Designing a nanobody against a C-type cytochrome

The target is a C-type cytochrome from a Chloroflexota bacterium: MLSATAKWGFALILVLLLTGCADWSEFSRRVENPYPGDVAVVARGNTLYVAQGCAVCHGEKGAGNGPEAARLPVPPPDFTNRERMITRSDPDLFWAIVRGRERGQMPAYAEKLSENEIWDLVNYLRSLYQ

The starting design is a nanobody: QVQLQESGGGLVQAGGSLRLSCAASEHTGKFLMSGWFRQAPGKEREFVAAILANGSGAYYADSVKGRFTISRDNAKRTQYLQMSSLKPEDTAVYYCAAEYRVTTGGRTSYKDYWGQGTQVTVSS

Backbone model:
């Protein structure tokens, strides 16, 4: 798509993509888990995990083995795998829930869940490999 | 496909206030978040503030925390940046930004949209 409008759009997008990647990357790093490891937060996250139907793909214990997992184009992550999970930052998990995953058919939760509810889920996910 | 229009910039004395607005055109993608960035002369664009689509979770750069407030009216597809206790170092072009999850040609991707920018000048 590199017509004259696409050139200006792509030049703006390339300039904005250079600034856009840098811009949102600073913001992404600024979100902080307000209650890491808090027991009540983990319990609320468990309730949300069930209520939002996360187990349908991720499995009841988060092992990536839910009943619909085999139909997905990309396997759901195994939240019980400590070595993988410790390489993912809390903001990475947070933004995955906010944005969803385009190829994994995970929905975006930006409109469905409050910020605090998304953090409840992040803390619950962290509990699954402890 | 989404057009963002800023307004409310201008010249203000140090200690003063301004309110920036950013209206988004109608769209079919799923709105995820919106925010404000700024670029001072000779500097890289920097993050100022962001807010999630459901209106929760306001985030601020350390340099503006306590002085700026972001808010959103989803019915009007408009976000606001209330700037108070302005300092000369707040002088910059302020850009409205938004992120959507869109489907084009059967593929879903994240798309970032930007306004043209509005100048804020804080005189000493």
């Amino acid at each position: 798509m590199l017509s004259a409008t696409a050139k200006w759009g792509f030049a703006l997008i390339l300039v904005l993509l250079l600034t856009g990647c840098a811009d949102w990357s600073e913001f992404s790093r600024r979100v902080e888990n307000p209650y890491p490891g808090d027991v009540a937060v983990v319990a609320r996250g468990n309730t949300l995990y069930v209520a939002q139907g996360c187990a349908v793909c991720h499995g009841e214990k988060g092992a990536g083995n839910g009943p619909e997992a085999a139909r997905l184009p990309v396997p759901p992550p195994d939240f019980t795998n400590r070595e993988r999970m410790i390489t993912r930052s809390d903001p990475d998990l947070f933004w995955a829930i906010v944005r969803g995953r385009e190829r994994g058919q995970m929905p975006a939760y930006a409109e469905k869940l409050s910020e605090n509810e998304i953090w409840d889920l992040v803390n619950y996910l962290r509990s699954l490999y402890q | 496909q989404v057009q963002l229009q800023e307004s409310g910039g201008g010249l203000v004395q140090a200690g003063g206030s301004l309110r920036l607005s950013c209206a988004a055109s109608e769209h079919t993608g799923k709105f995820l978040m919106s925010g404000w960035f700024r670029q001072a002369p000779g500097k890289e664009r920097e993050f100022v503030a962001a807010i999630l689509a459901n209106g929760s979770g306001a985030y601020y750069a350390d340099s503006v925390k306590g002085r700026f407030t972001i808010s959103r009216d989803n019915a009007k597809r408009t976000q606001y940046l209330q700037m108070s206790s302005l300092k000369p170092e707040d002088t910059a072009v302020y850009y409205c930004a938004a992120e959507y999850r869109v489907t084009t040609g059967g593929r879903t991707s994240y798309k970032d949209y930007w306004g043209q920018g509005t100048q804020v000048t804080v005189s000493s």

Residues are numbered sequentially along each chain, not by an antibody scheme. Every structure and effect here is a computed prediction, and no binding has been measured.

The binder's Met33, Phe37, Phe47, Ala50, Leu52 and Ala97 cover an aromatic patch formed by the target's Trp24, Phe27 and Trp95. CDR2 hydrogen-bonds to the target's Glu115, while CDR3 meets the stretch around its Arg99. The binder's Lys30, Asp62 and Glu99 form salt bridges with the target's Glu111, Arg30 and Arg99, respectively. Each variant is made from the working design, the best so far, and compared with it.

1. Problem: Is G35S with R101L a predicted upgrade for binding? Solution: No, it is a large downgrade, with no reliable pose. The binder's Gly35 sits close to the target's Trp24, where a side chain may not fit. Leucine also cannot make the side-chain hydrogen bonds that the binder's Arg101 offers the target's backbone at Arg99 and Met106. Either change could be responsible.

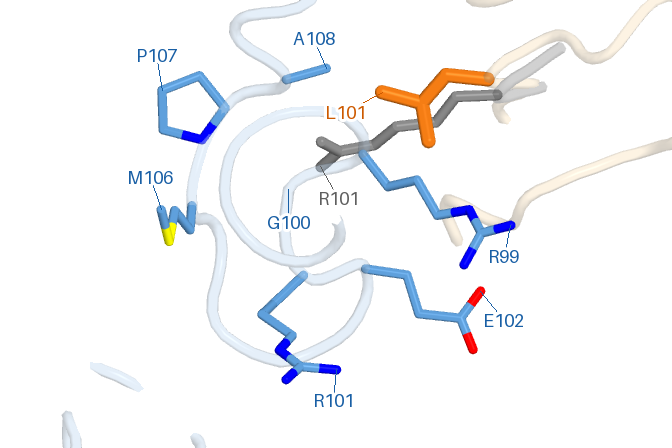
R101L laid onto the earlier pose near the target's Arg99 and Met106, with the old side chain gray, the new one orange and target residues blue. Throughout, dashed lines are the polar contacts of just the one model drawn; the description keeps to bonds found in a majority of the models.

2. Problem: Is the L32G, R101P variant predicted to bind more strongly? Solution: No, it appears to bind more weakly, and its placement is uncertain. Glycine removes the side chain that rests on the target's Arg99, while proline gives up arginine's hydrogen bonds and may bend CDR3.

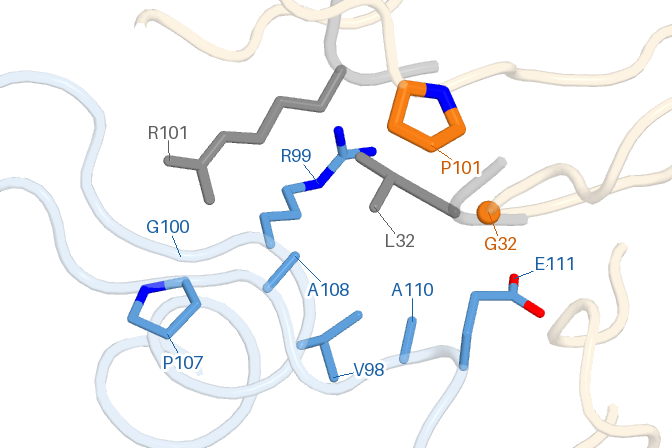
L32G and R101P near the target's Arg99, Gly100 and Ala108.

3. Problem: Can the G57L, Y59S variant out-bind the working design in the prediction? Solution: No, it ties. The binder's Gly57 and Tyr59 both hydrogen-bond to the target's Glu115, and the variant loses those bonds. Ser59 retains only the contact with the target's Phe27, but Leu57 spreads across Phe27, Val31, Phe94, Trp95 and Glu115. The new hydrophobic packing plausibly offsets the losses, so the starting design stays.

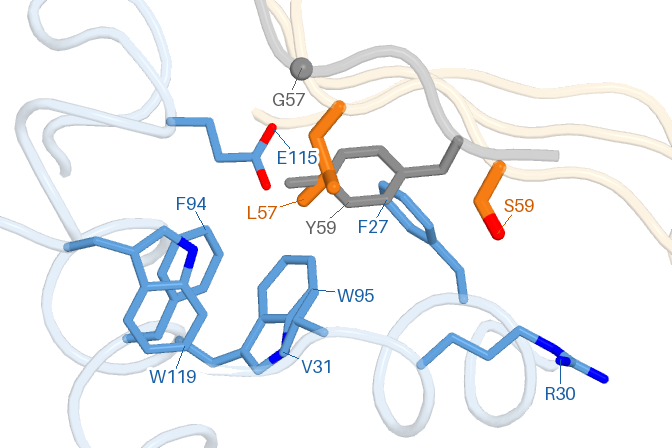
G57L and Y59S beside the target's Phe27, Val31, Trp95 and Glu115.

4. Problem: Assume G35S and Y59S are introduced. Is binding predicted to drop? Solution: Yes, it is, and no dependable pose emerges. The tyrosine ring leaves the target's Phe27 and Val31, this time without Leu57 to fill in. Ser35 may also crowd the target's Trp24.

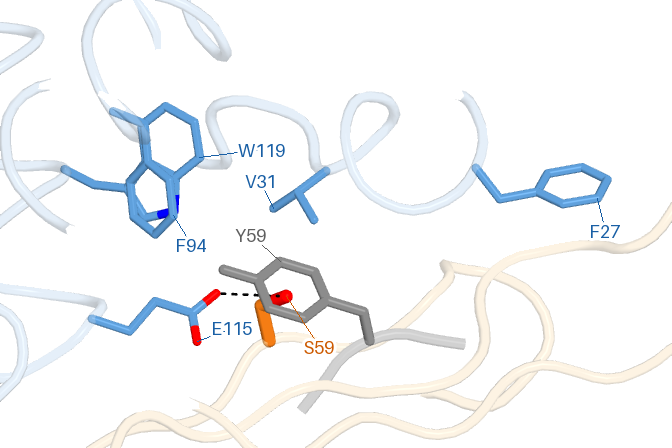
Y59S near the target's Phe27, Val31 and Glu115.

5. Problem: Are F31R and G35Q together a predicted upgrade? Solution: No, they are a steep downgrade, and the complex cannot be placed with confidence. The binder's Phe31 only brushes the target's Ala110 and Glu111. Arginine might suit that acidic neighbor, but glutamine adds considerable bulk beside the target's Trp24, making crowding a suspect again.

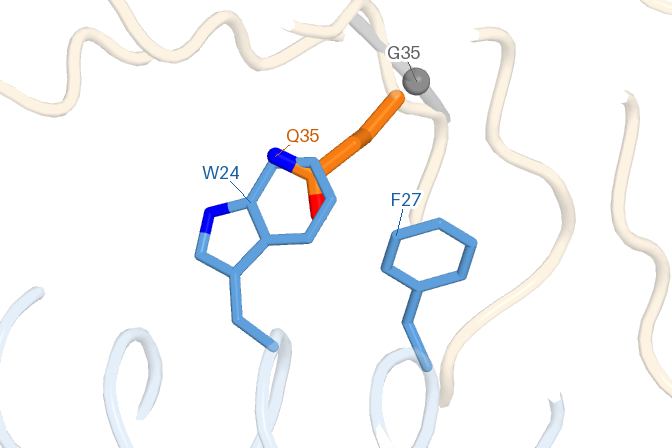
G35Q laid onto the earlier pose beside the target's Trp24 and Phe27.

6. Problem: Is the E99R, Y110R variant predicted to bind more strongly? Solution: No, it appears weaker, with no trustworthy pose. The binder's Glu99 pairs with the target's Arg99, and its Tyr110 lies against that arginine while hydrogen-bonding to the Gly100 backbone. Putting positive charges in both places probably turns attraction into repulsion.

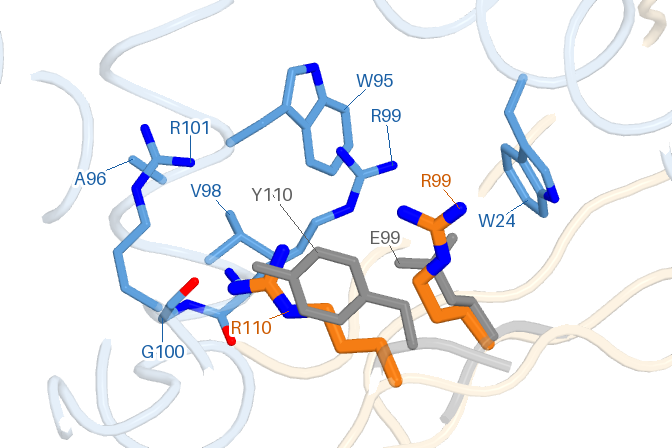
E99R and Y110R laid onto the earlier pose around the target's Arg99 and Gly100.

7. Problem: Can the S56T, S109R variant out-bind the working design in the prediction? Solution: Yes, it can. Thr56 keeps serine's hydrogen bond to the target's Glu115 backbone and, with its extra methyl group, now rests against Ser114. Position 109 goes from grazing the target's Glu102 to having no lasting contact. The binder's Tyr59 also trades the target's Val31 and Glu115 for Arg30. Threonine offers the more visible explanation, though neither substitution is tested alone. Both enter the working design.

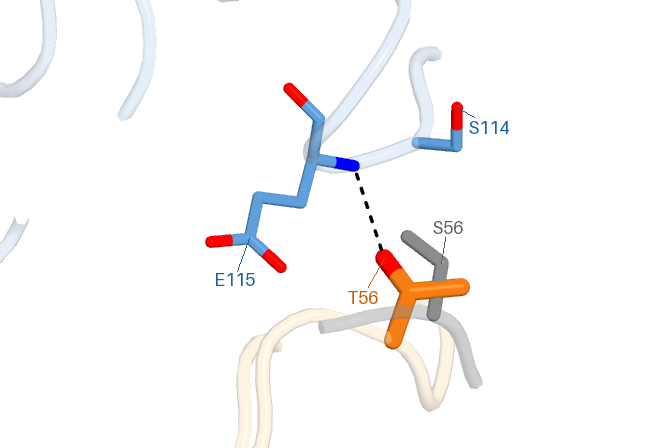
S56T beside the target's Ser114 and Glu115.

8. Problem: Assume F31Y, T56S and R101L are introduced. Is binding predicted to drop? Solution: Yes, it is predicted to fall. Tyr31, like phenylalanine, scarcely reaches the target's Glu111, and Ser56 keeps threonine's contacts. Leu101 loses arginine's hydrogen bonds to the target's backbone at Arg99, Arg101 and Met106 and finds no stable replacement, which may account for the decline.

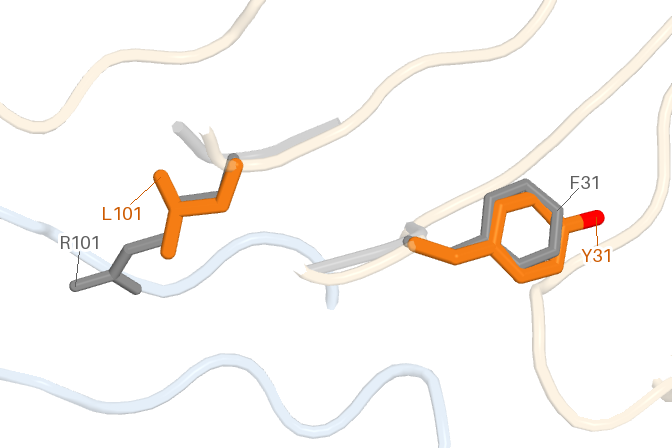
F31Y and R101L, with the old binder laid onto the new pose and no target residue close enough to draw.

9. Problem: Is A97S with D112Y a predicted upgrade? Solution: No, it is a downgrade. Ser97 keeps alanine's contact with the target's Trp24 and adds a hydrogen bond to it. Tyr112 lies against the target's Cys21 and Trp24, but forfeits aspartate's hydrogen bonds to Trp24 and the Ala22 backbone. The binder's Met33 and Leu52 also leave the target's Phe27, suggesting a poorer fit on the aromatic patch.

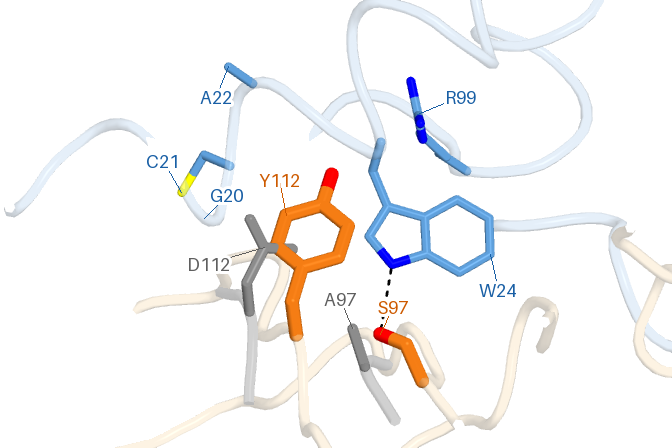
A97S and D112Y near the target's Cys21, Ala22 and Trp24.

10. Problem: Is the G35E, G57L, Y59R variant predicted to bind more strongly? Solution: No, it appears far weaker, and its pose is unresolved. Glu35 would bring bulk and charge up to the target's Trp24. Arg59 would put a positive charge near the target's Arg30, to which tyrosine hydrogen-bonds. Leu57, tolerated earlier alongside Ser59, does not rescue this combination.

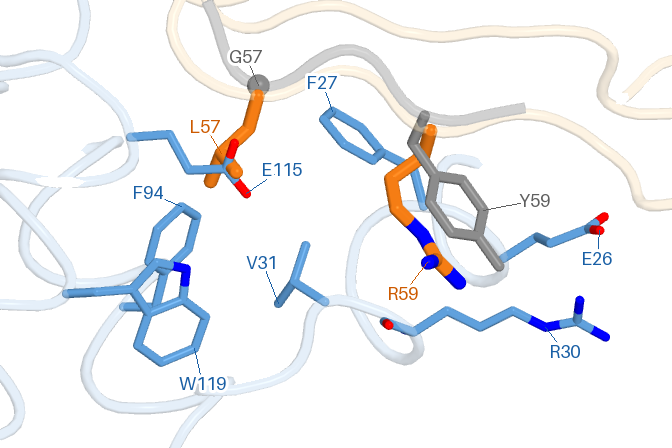
G57L and Y59R laid onto the earlier pose near the target's Phe27, Arg30 and Glu115.

11. Problem: Can the F31L, T56G, Y110I variant out-bind the working design in the prediction? Solution: No, it falls short. Leu31 remains as peripheral as phenylalanine. Gly56 loses the contact with the target's Ser114 and the hydrogen bond to the Glu115 backbone. Ile110, lacking tyrosine's ring and hydroxyl, only skims the target's Arg99 and drops the bond to Gly100. These losses probably add up.

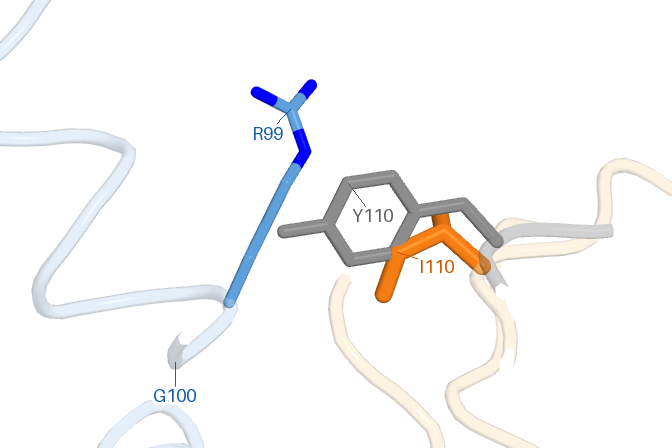
Y110I beside the target's Arg99 and Gly100.

12. Problem: Assume K30S, F31Y and R101L are introduced. Is binding predicted to drop? Solution: No, it is predicted to rise sharply. Ser30, like the lysine in the working design, makes only glancing contact. Tyr31 now settles against the target's Glu111 and hydrogen-bonds to it through its own backbone. Leu101 exchanges arginine's hydrogen bonds for light contacts, and the binder's Tyr59 returns to the target's Val31 and Glu115.

Variant 8 also has Tyr31 and Leu101 yet fares worse, differing only in having Lys30 and Ser56. Context therefore matters: perhaps the smaller Ser30 lets CDR1 move closer, although the contacts do not fully explain so large a gain. All three substitutions join the working design.

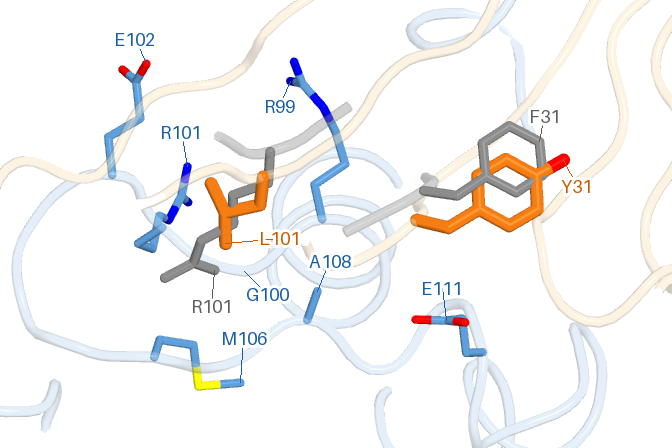
F31Y and R101L with the target's Arg99, Glu102, Ala108 and Glu111.

13. Problem: Is T56V with L101M a predicted upgrade? Solution: No, it is a severe downgrade, with no credible pose. Valine has threonine's shape but lacks the hydroxyl that bonds to the target's Glu115 backbone. Methionine replaces a leucine that touches the target only lightly. The lost hydroxyl is the clearer suspect, but the two effects cannot be separated.

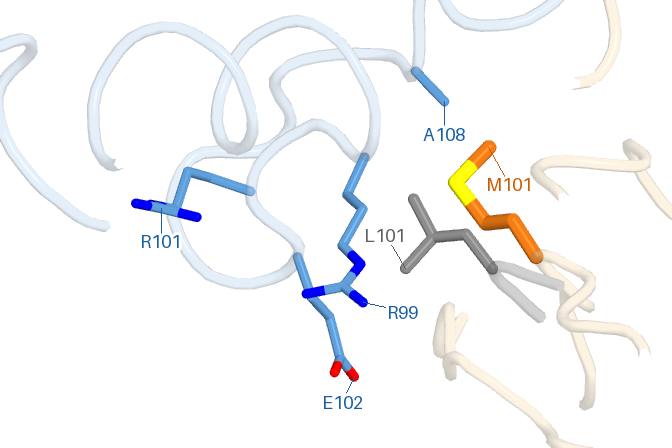
L101M near the target's Arg99, Arg101, Glu102 and Ala108.

14. Problem: Is the Y31T, S34N variant predicted to bind more strongly? Solution: No, it appears to bind more weakly. Thr31 still lies against the target's Glu111 but loses the backbone hydrogen bond, perhaps because the loop shifts. Asn34, like serine, hardly meets the target's Trp24 and offers no visible compensation.

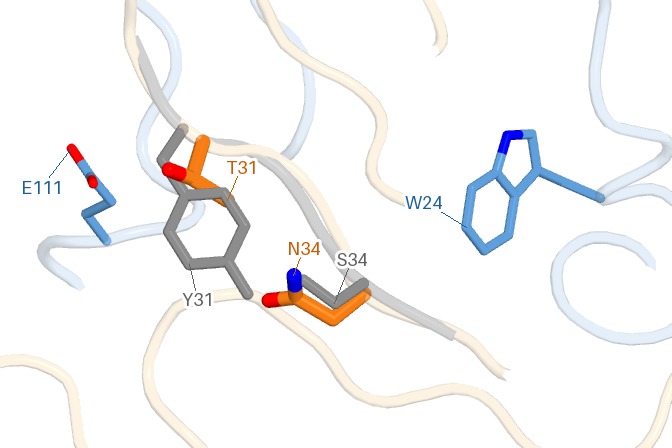
Y31T and S34N with the target's Glu111 and Trp24.

15. Problem: Can the L52D, R109V, Y110F variant out-bind the working design in the prediction? Solution: No, it falls far short, and no convincing pose is found. Asp52 puts a negative charge where leucine lies against the target's Trp95 and acidic Glu115, a likely mismatch. Phe110 lacks the hydroxyl that bonds to the target's Gly100 backbone. Val109 replaces an arginine with little contact to lose.

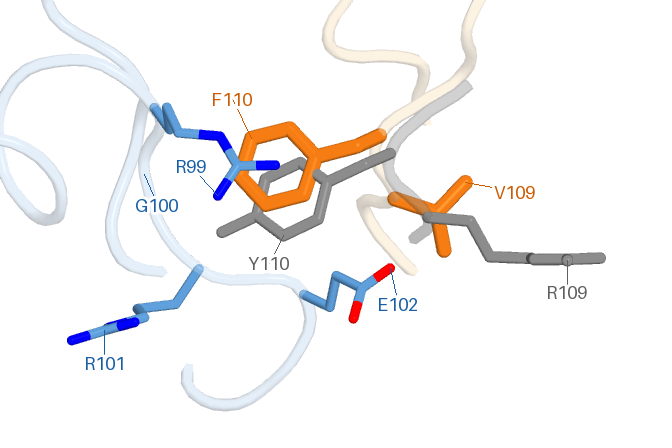
R109V and Y110F laid onto the earlier pose near the target's Arg99, Gly100 and Glu102.

16. Problem: Assume G35M, T108Q and Y110E are introduced. Is binding predicted to drop? Solution: Yes, it is predicted to drop steeply, leaving the pose in doubt. Met35 may crowd the target's Trp24, and Gln108 alters a contact with its Glu102. Glu110 removes the ring spanning the target's Arg99 and Glu102 and may repel the latter.

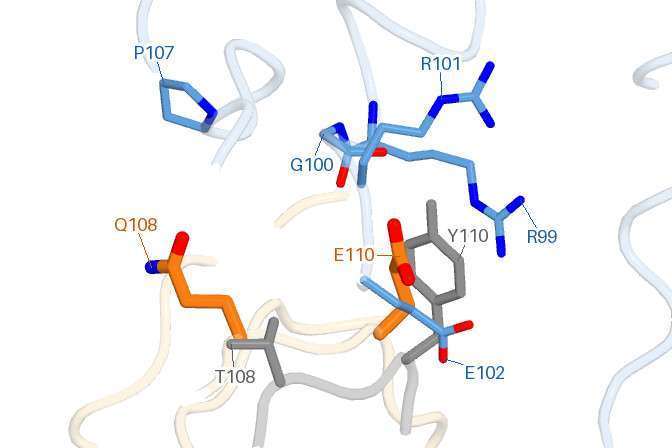
T108Q and Y110E laid onto the earlier pose near the target's Arg99 and Glu102.

The best design is variant 12, which carries K30S, F31Y, S56T, R101L and S109R. It has a confidently modelled interface and is predicted to bind far better than the start: QVQLQESGGGLVQAGGSLRLSCAASEHTGSYLMSGWFRQAPGKEREFVAAILANGTGAYYADSVKGRFTISRDNAKRTQYLQMSSLKPEDTAVYYCAAEYLVTTGGRTRYKDYWGQGTQVTVSS

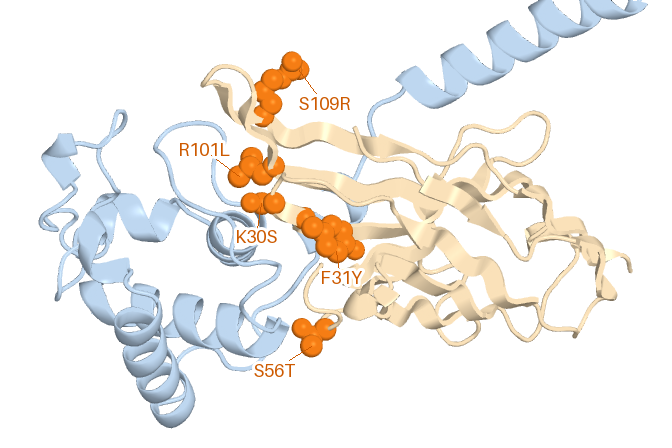
The final complex, with the target pale blue, the binder pale orange and the side chains that differ from the start as orange spheres.

What does this target want? The predictions favor a hydrophobic face over its Trp24, Phe27 and Trp95, supplied by the binder's Met33, Phe37, Phe47, Ala50, Leu52, Tyr59 and Ala97. Around that face, they favor binder acids at 62 and 99 opposite the target's Arg30 and Arg99, and Asp112 bonding to its Ala22 and Trp24. They also favor threonine's hydroxyl at 56 for the target's Glu115 backbone, tyrosine at 110 for its Arg99 to Glu102 stretch, and Tyr31 against its Glu111 in company with Ser30 and Leu101.

The predictions discourage like charges facing each other, charge on the aromatic patch, and lost hydrogen bonds with nothing gained in return. Glycine looks safest at binder position 35, since every variant with a side chain there fares worse, although each also carries other substitutions.